Interviewer: Which surface of the target does the binder cover?

Designer: A patch of loops and neighbouring helices on the archaeal large ribosomal subunit protein eL30, including an exposed tryptophan and a phenylalanine. All the structures and outcomes here are computed predictions about that interface, not measurements.

Interviewer: The target sequence is MDMDRALKIAMRTGKVLLGAKEAIKSIKRGQAKVVVVASNCPSWIKEKLEGVKVIEYDGLNTELGPACGKPFAVSVLTIVDPGESGLVKGKEG

The starting minibinder, 91 residues long, is MPEEEFEEIKKIIAKATYYYNKRKLEKLKGKISEEDYELGLKVSKSKGEEYKDEKLDVKDMIEKLEELKKDFKDDPEYLKLLENALKQLKQ

This is the structural model for those sequences.
């Protein structure tokens, strides 16, 4: 499945949080299923995303935002509920 | 460098990051939904706040300041602020 398409489906049919702060909160609360990071996400931010599956999106934050249907850059997003996207049960990619 | 100077520079980076992303979002106001605009503001603020993190080191600060200089090439006063912060870190 195309990652961009899967992300848009998750946004429409599931529950997705945007931003590193929201990702860290959701991990602590046990709600995060998968976290997606842009290729230019700083390493010191990625180090804080422990205890959850992390997928690296093949694109910059300026591409990840539009990939999930938003008109702004996104460096980190969290899948809390994959909805119909299939992101949590499948392999990365 | 004293810890309070590091914190001051992190605040400069945080503000600049927020301001740049907010300005870009404001150009879209009226062209996107209110929901997307409000979410974009939240994301912009959160992105700025990430640069106040205790784990942010001098190398990361320099990298971000160099990036911000490119973002603010059209703002001489802000560019001078960023250049002064870089000068302090490179001493």
């Amino acid at each position: 499945m195309d990652m961009d398409r899967a992300l848009k489906i998750a946004m429409r049919t599931g529950k997705v949080l945007l931003g590193a702060k929201e990702a860290i909160k959701s991990i602590k609360r046990g709600q995060a299923k998968v976290v997606v990071v842009a290729s230019n996400c700083p390493s010191w931010i990625k180090e804080k995303l422990e205890g959850v599956k992390v997928i690296e999106y093949d694109g910059l934050n300026t591409e990840l935002g539009p990939a999930c249907g938003k008109p702004f850059a996104v460096s980190v997003l969290t899948i809390v509920d994959p909805g119909e996207s299939g992101l949590v049960k499948g392999k990365e990619g | 460098m004293p810890e309070e100077e590091f914190e001051e520079i992190k605040k400069i980076i945080a503000k600049a990051t927020y301001y740049y992303n907010k300005r870009k979002l404001e150009k879209l106001k009226g062209k996107i939904s209110e929901e997307d605009y409000e979410l974009g503001l939240k994301v912009s603020k959160s992105k700025g706040e990430e640069y106040k993190d205790e784990k942010l080191d001098v190398k990361d600060m320099i990298e971000k300041l160099e990036e911000l200089k490119k973002d603010f090439k059209d703002d001489p006063e802000y560019l001078k602020l960023l250049e002064n912060a870089l000068k302090q870190l490179k001493q």

In the first round, D71N swaps a binder aspartate in helix 3 that has no steady target contact. Is the variant expected to keep, gain or lose binding?

Designer: It is likely to gain a great deal, and becomes the parent sequence. Asn71 makes no steady contact either, but the pose shifts. The binder's Phe6, Lys10 and Ile13 now pack on target Trp44, while some packing on target Lys70 and Pro71 is lost. Removing a charge may favor this arrangement indirectly, but the contacts don't show how.

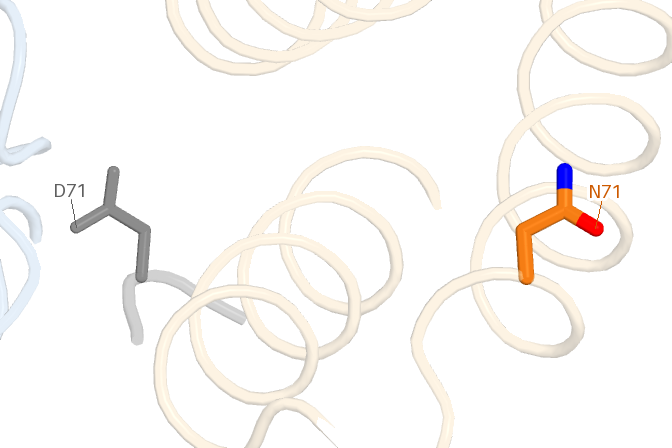
The binder's D71N swap, with the old side chain gray and the new one orange; target residues, blue in close-ups, are too distant to appear. Throughout, dashed lines are the polar contacts of just the one model drawn; the description keeps to bonds found in a majority of the models.

Interviewer: In helix 1, binder Asn21 packs on target Phe72 and Ala73 and hydrogen-bonds to the Ala73 backbone. Should N21M bind worse than the parent sequence?

Designer: Yes, far worse in the prediction. Met21 has no steady contact, the pose shifts, and helix 1 leaves target Trp44. Methionine cannot replace the amide's hydrogen bond, which probably helps position the helix.

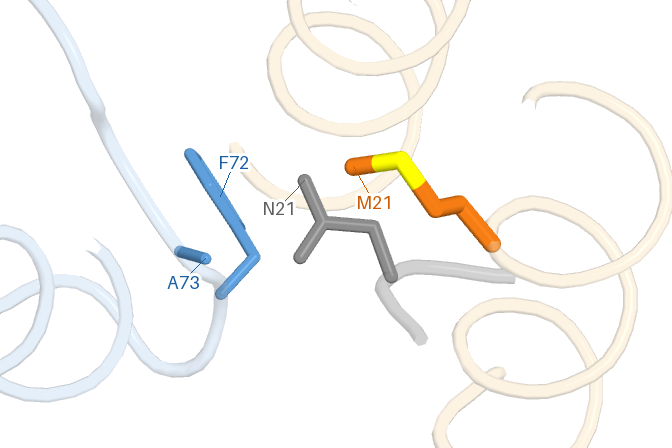
N21M beside target Phe72 and Ala73.

Interviewer: Next come I13V, Y20Q and V43H together. Binder Ile13 packs on target Trp44, Tyr20 on Thr62 and Ala73, and Val43 on Leu18, Gly19 and Phe72. An improvement or a regression?

Designer: A large predicted regression. Val13 loses its contact and Gln20 only grazes Thr62. His43 packs on Phe72 and hydrogen-bonds to the Ala73 backbone, but the binder's hydrogen bonds to target Asn61 disappear. Reduced nonpolar packing may be responsible, though no single swap can be blamed.

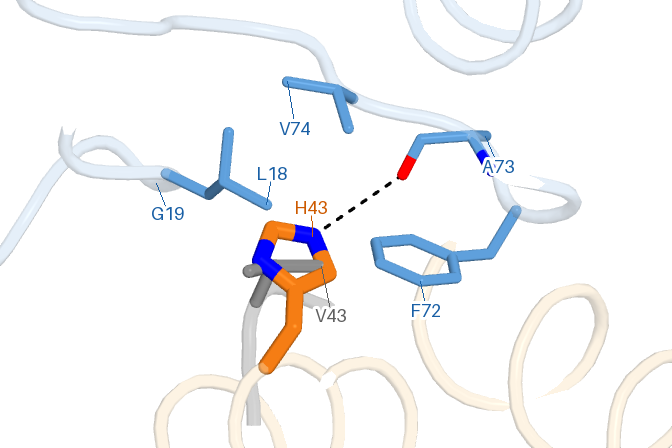
V43H with target Leu18, Gly19, Phe72, Ala73 and Val74.

Interviewer: Binder Asp53 sits in a loop, with no steady target contact in the parent sequence. Does D53Q tend to improve or spoil binding?

Designer: It is predicted to spoil it badly, leaving no reliable placement on the target. The contacts don't explain why.

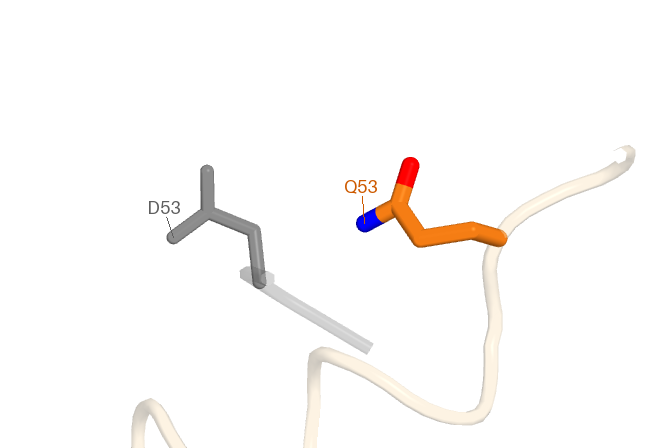
D53Q, with no target residue near enough to draw.

Interviewer: Evaluate D36L, Y78S and N84D together. In helix 2, binder Asp36 packs on target Lys70 and forms a salt bridge with it. In helix 4, Tyr78 packs on target Trp44, and Asn84 brushes Asn40 and Leu60.

Designer: The variant probably underperforms the parent sequence by far, and its bound arrangement is uncertain. It gives up both a charge pair and an aromatic ring, and either could matter.

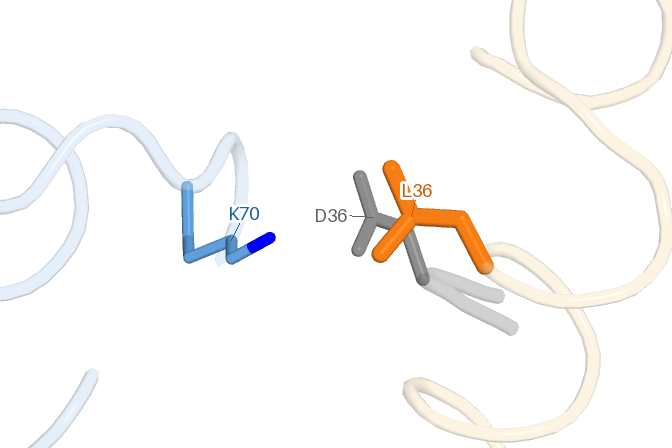
D36L near target Lys70.

Interviewer: Y20I on its own replaces the helix 1 tyrosine lying against target Thr62 and Ala73. Would you expect it to keep, gain or lose binding?

Designer: It is likely to lose heavily, and no trustworthy pose emerges. Isoleucine is nonpolar, but like the earlier glutamine it lacks the broad ring that seems to suit this surface.

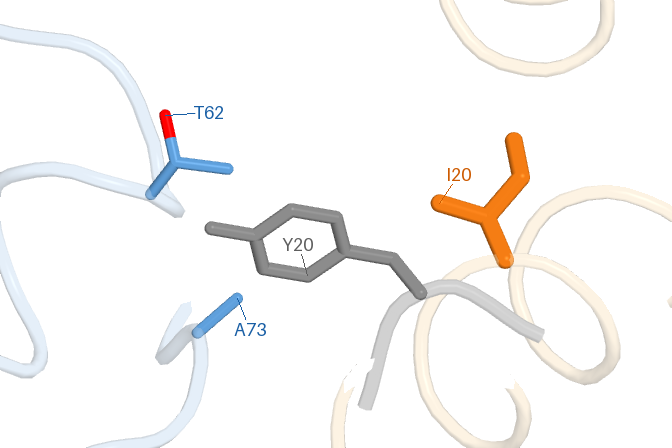
Y20I beside target Thr62 and Ala73.

Interviewer: D36I changes only the binder aspartate paired with target Lys70. Should it bind worse than the parent sequence?

Designer: Yes, much worse by prediction, with no dependable docking. Isoleucine, like leucine, cannot form the salt bridge, so the negative charge probably matters here.

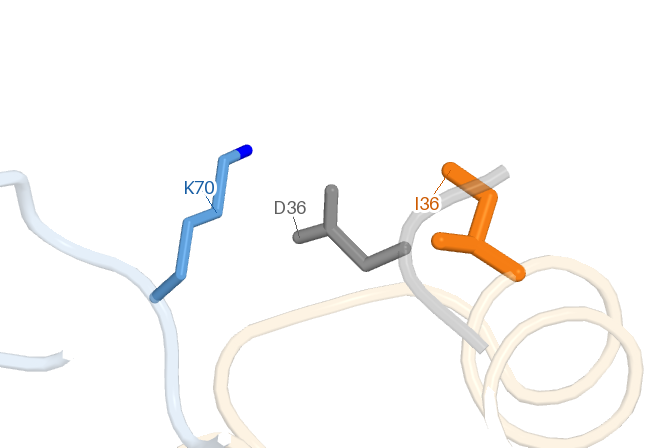
D36I near target Lys70.

Interviewer: This round combines I9L, L25F and I32V. Binder Ile9 and Leu25, in helix 1, lightly touch target Trp44 and Phe72 respectively, and the loop residue Ile32 grazes Pro71. Is that an improvement or a regression?

Designer: A steep computed regression, with the binder's position left unresolved. Such light contacts explain little. The new shapes might disturb the binder's own packing.

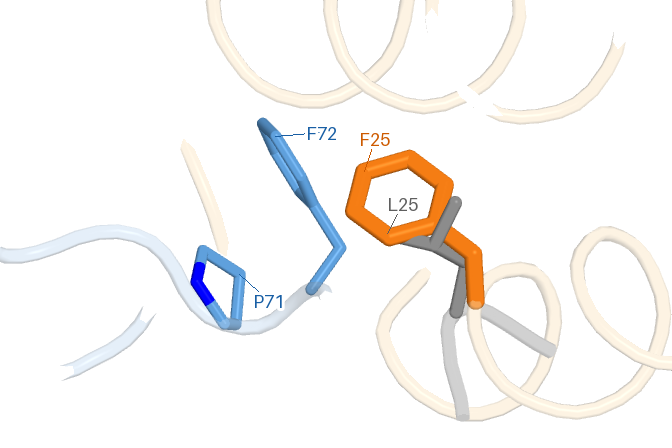
L25F near target Pro71 and Phe72.

Interviewer: Binder Leu39, in helix 2, packs on target Leu18 and Phe72. Does L39Y tend to help or harm binding?

Designer: It is expected to harm it greatly. Tyr39 keeps both contacts and adds a hydrogen bond to the Leu18 backbone, yet binder Ile13 comes off target Trp44. The larger ring may nudge the binder out of place, so a local gain can carry a distant cost.

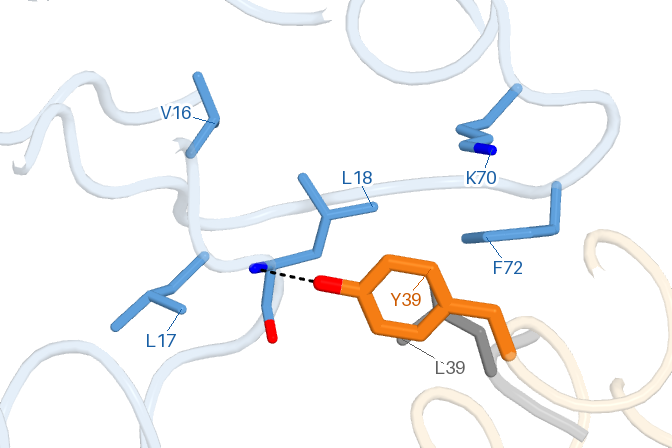
L39Y with target Val16, Leu17, Leu18, Lys70 and Phe72.

Interviewer: Assess N21D, G40S and K87Y as a set. Binder Asn21 holds target Phe72 and Ala73, Gly40 in helix 2 just reaches Phe72, and Lys87 in helix 4 has no steady contact.

Designer: It probably falls far below the parent sequence, and yields no convincing complex. Aspartate has asparagine's shape but lacks its hydrogen-bond donor, which could matter at the Ala73 backbone. The other swaps may contribute too.

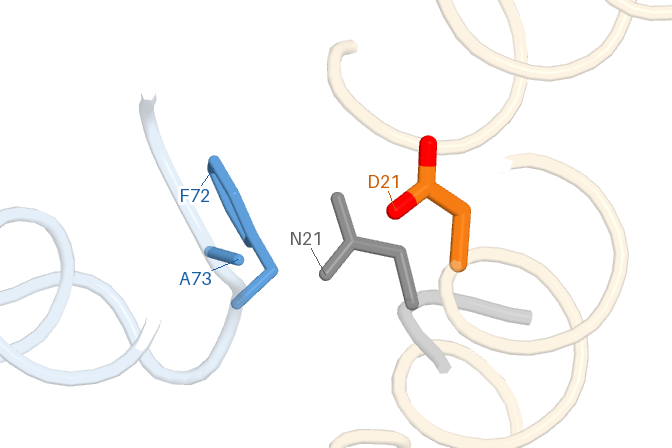
N21D beside target Phe72 and Ala73.

Interviewer: Gly48 lies in a binder loop, without steady target contact. Is G48S expected to keep, gain or lose binding?

Designer: A large loss is likely, and the binder cannot be placed with confidence. The contacts offer no explanation, though glycine allows backbone angles that this loop may need.

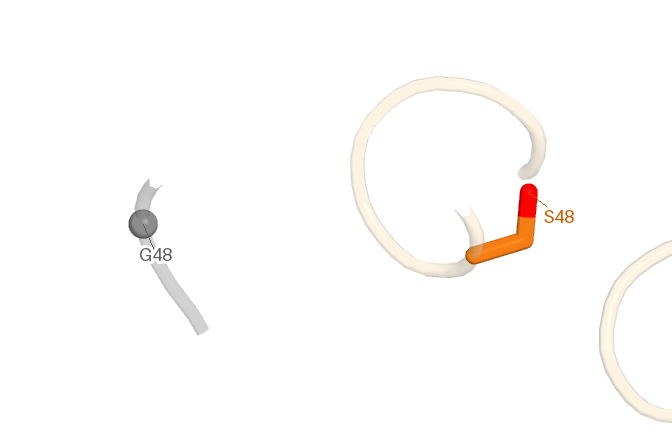
G48S, with no target residue within drawing range.

Interviewer: Now take K10I, K47F and G48Y. Binder Lys10 packs on target Trp44, while the loop residues Lys47 and Gly48 make no lasting contact. Should this bind worse than the parent sequence?

Designer: Yes, the prediction is far worse. Phe47 packs on target Pro42 and Ile45, but Ile10 and Tyr48 find no steady partner. The pose shifts, binder Phe6 and Ile13 leave Trp44, and Thr17 loses its hydrogen bond to target Asn61. The new packing apparently cannot make up for that, whichever swap causes the shift.

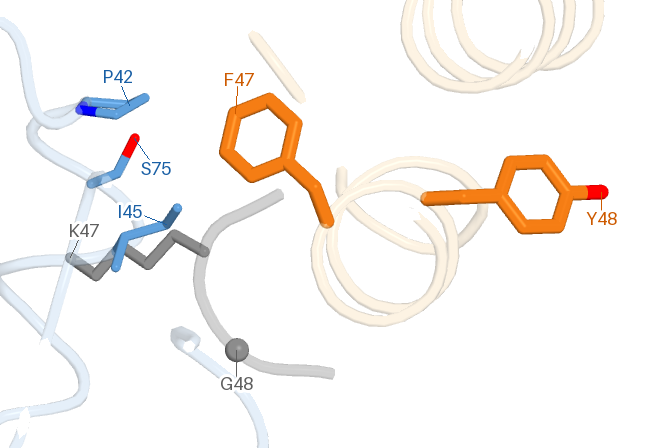
K47F and G48Y with target Pro42, Ile45 and Ser75.

Interviewer: What about I32M, D36E and K42A? Binder Ile32 grazes target Pro71, while Asp36 and Lys42, in helix 2, form salt bridges with target Lys70 and Glu22 respectively. An improvement or a regression?

Designer: Neither; it is predicted to perform on par, and the parent sequence stays. Met32 still skims Pro71, Glu36 keeps the bridge to Lys70, and Ala42 makes no steady contact. That suggests either acid can serve at position 36, and that the Glu22 bridge is dispensable.

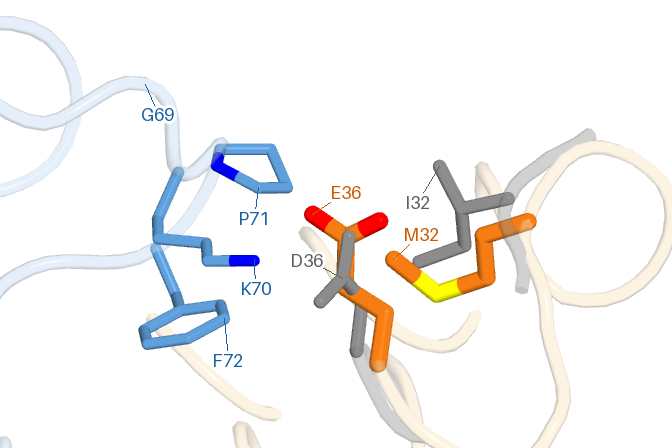
D36E and I32M with target Gly69, Lys70, Pro71 and Phe72.

Interviewer: In helix 1, binder Thr17 hydrogen-bonds to target Asn61 and Leu28 packs on Pro71, while Gly40 lies just against Phe72. Do T17V, L28I and G40Y together tend to improve or spoil binding?

Designer: They are predicted to spoil it severely, with no credible pose. Valine lacks threonine's hydroxyl, and tyrosine may crowd the space glycine leaves, but these effects can't be separated.

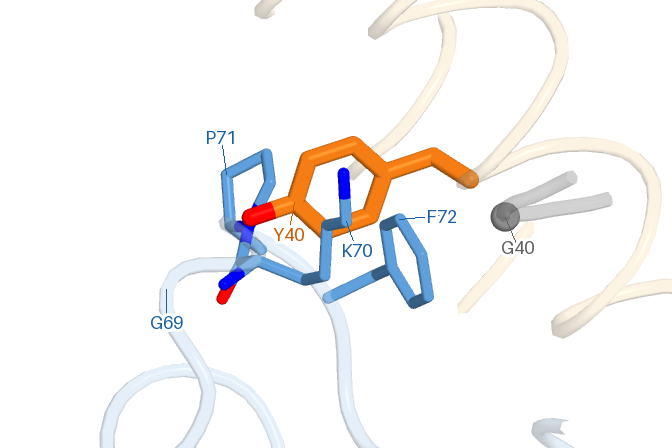
G40Y near target Gly69, Lys70, Pro71 and Phe72.

Interviewer: Evaluate L81K. Binder Leu81, in helix 4, packs on target Asn40, Pro42 and Trp44.

Designer: It probably underperforms the parent sequence by a wide margin, and the docking becomes uncertain. A charged lysine is presumably a poor fit against the proline and tryptophan rings.

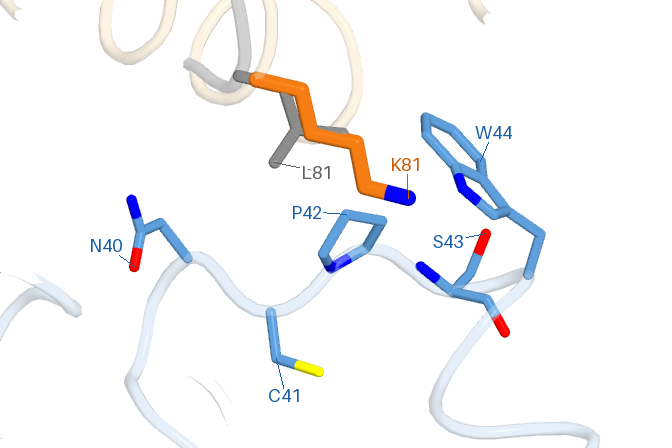
L81K with target Asn40, Cys41, Pro42, Ser43 and Trp44.

Interviewer: Consider K24M, K42R and V43I. Binder Lys24, in helix 1, brushes target Pro71, Lys42 pairs with Glu22, and Val43 packs on Leu18, Gly19 and Phe72. Should this keep, gain or lose binding?

Designer: It is likely to gain, and becomes the parent sequence. Met24 still only brushes Pro71, Arg42 has no steady contact, and Ile43 keeps valine's partners. Its extra carbon may fill that nonpolar patch better, but the credit belongs to the swaps as a group.

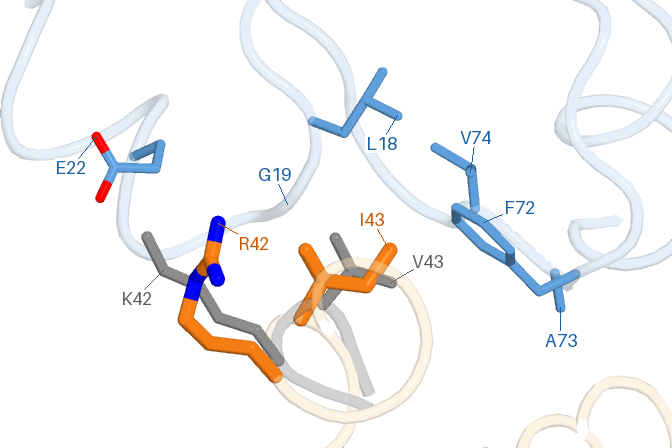
V43I and K42R with target Leu18, Gly19, Glu22, Phe72, Ala73 and Val74.

Interviewer: Which design comes out best overall?

Designer: That one, carrying D71N, K24M, K42R and V43I. It is predicted to bind far better than the starting design, with a confidently modelled interface. Its sequence is MPEEEFEEIKKIIAKATYYYNKRMLEKLKGKISEEDYELGLRISKSKGEEYKDEKLDVKDMIEKLEELKKNFKDDPEYLKLLENALKQLKQ

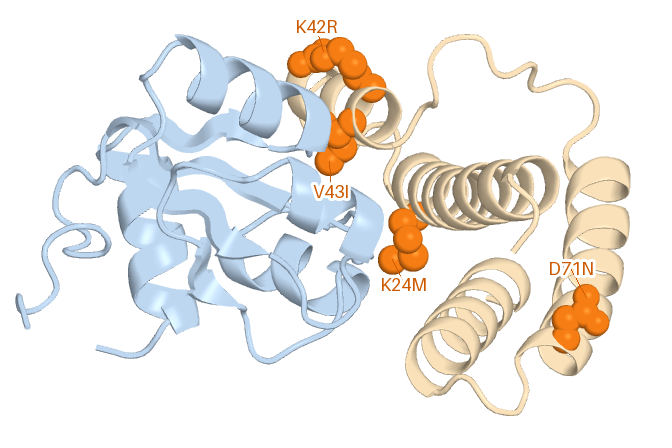
The final complex, with the target pale blue, the binder pale orange and the side chains changed from the start as orange spheres.

Interviewer: So what does this target want from a binder?

Designer: The predictions favor covering two nonpolar patches at once. Target Trp44 is met by the binder's Phe6, Lys10, Ile13, Tyr78 and Leu81. Around target Phe72 and Pro71, they favor aliphatic side chains: Leu28, Ile32, Leu39 and Ile43. Binder Tyr20 lays a ring on target Thr62 and Ala73.

The favored polar contacts are binder Asn21 to the target's Ala73 backbone and an acid at position 36 facing target Lys70. Binder Thr17 and Gln88 also hydrogen-bond to target Asn61, and Glu77 to Ser43, though none is tested alone.

The predictions argue against a positive charge at binder position 81, a bulky ring at 39, and losing the ring at 20, the amide at 21 or the acid at 36. Away from the interface, they favor Asn71 and keeping Gly48 and Asp53, so a binder residue that touches nothing on the target is not automatically free to change.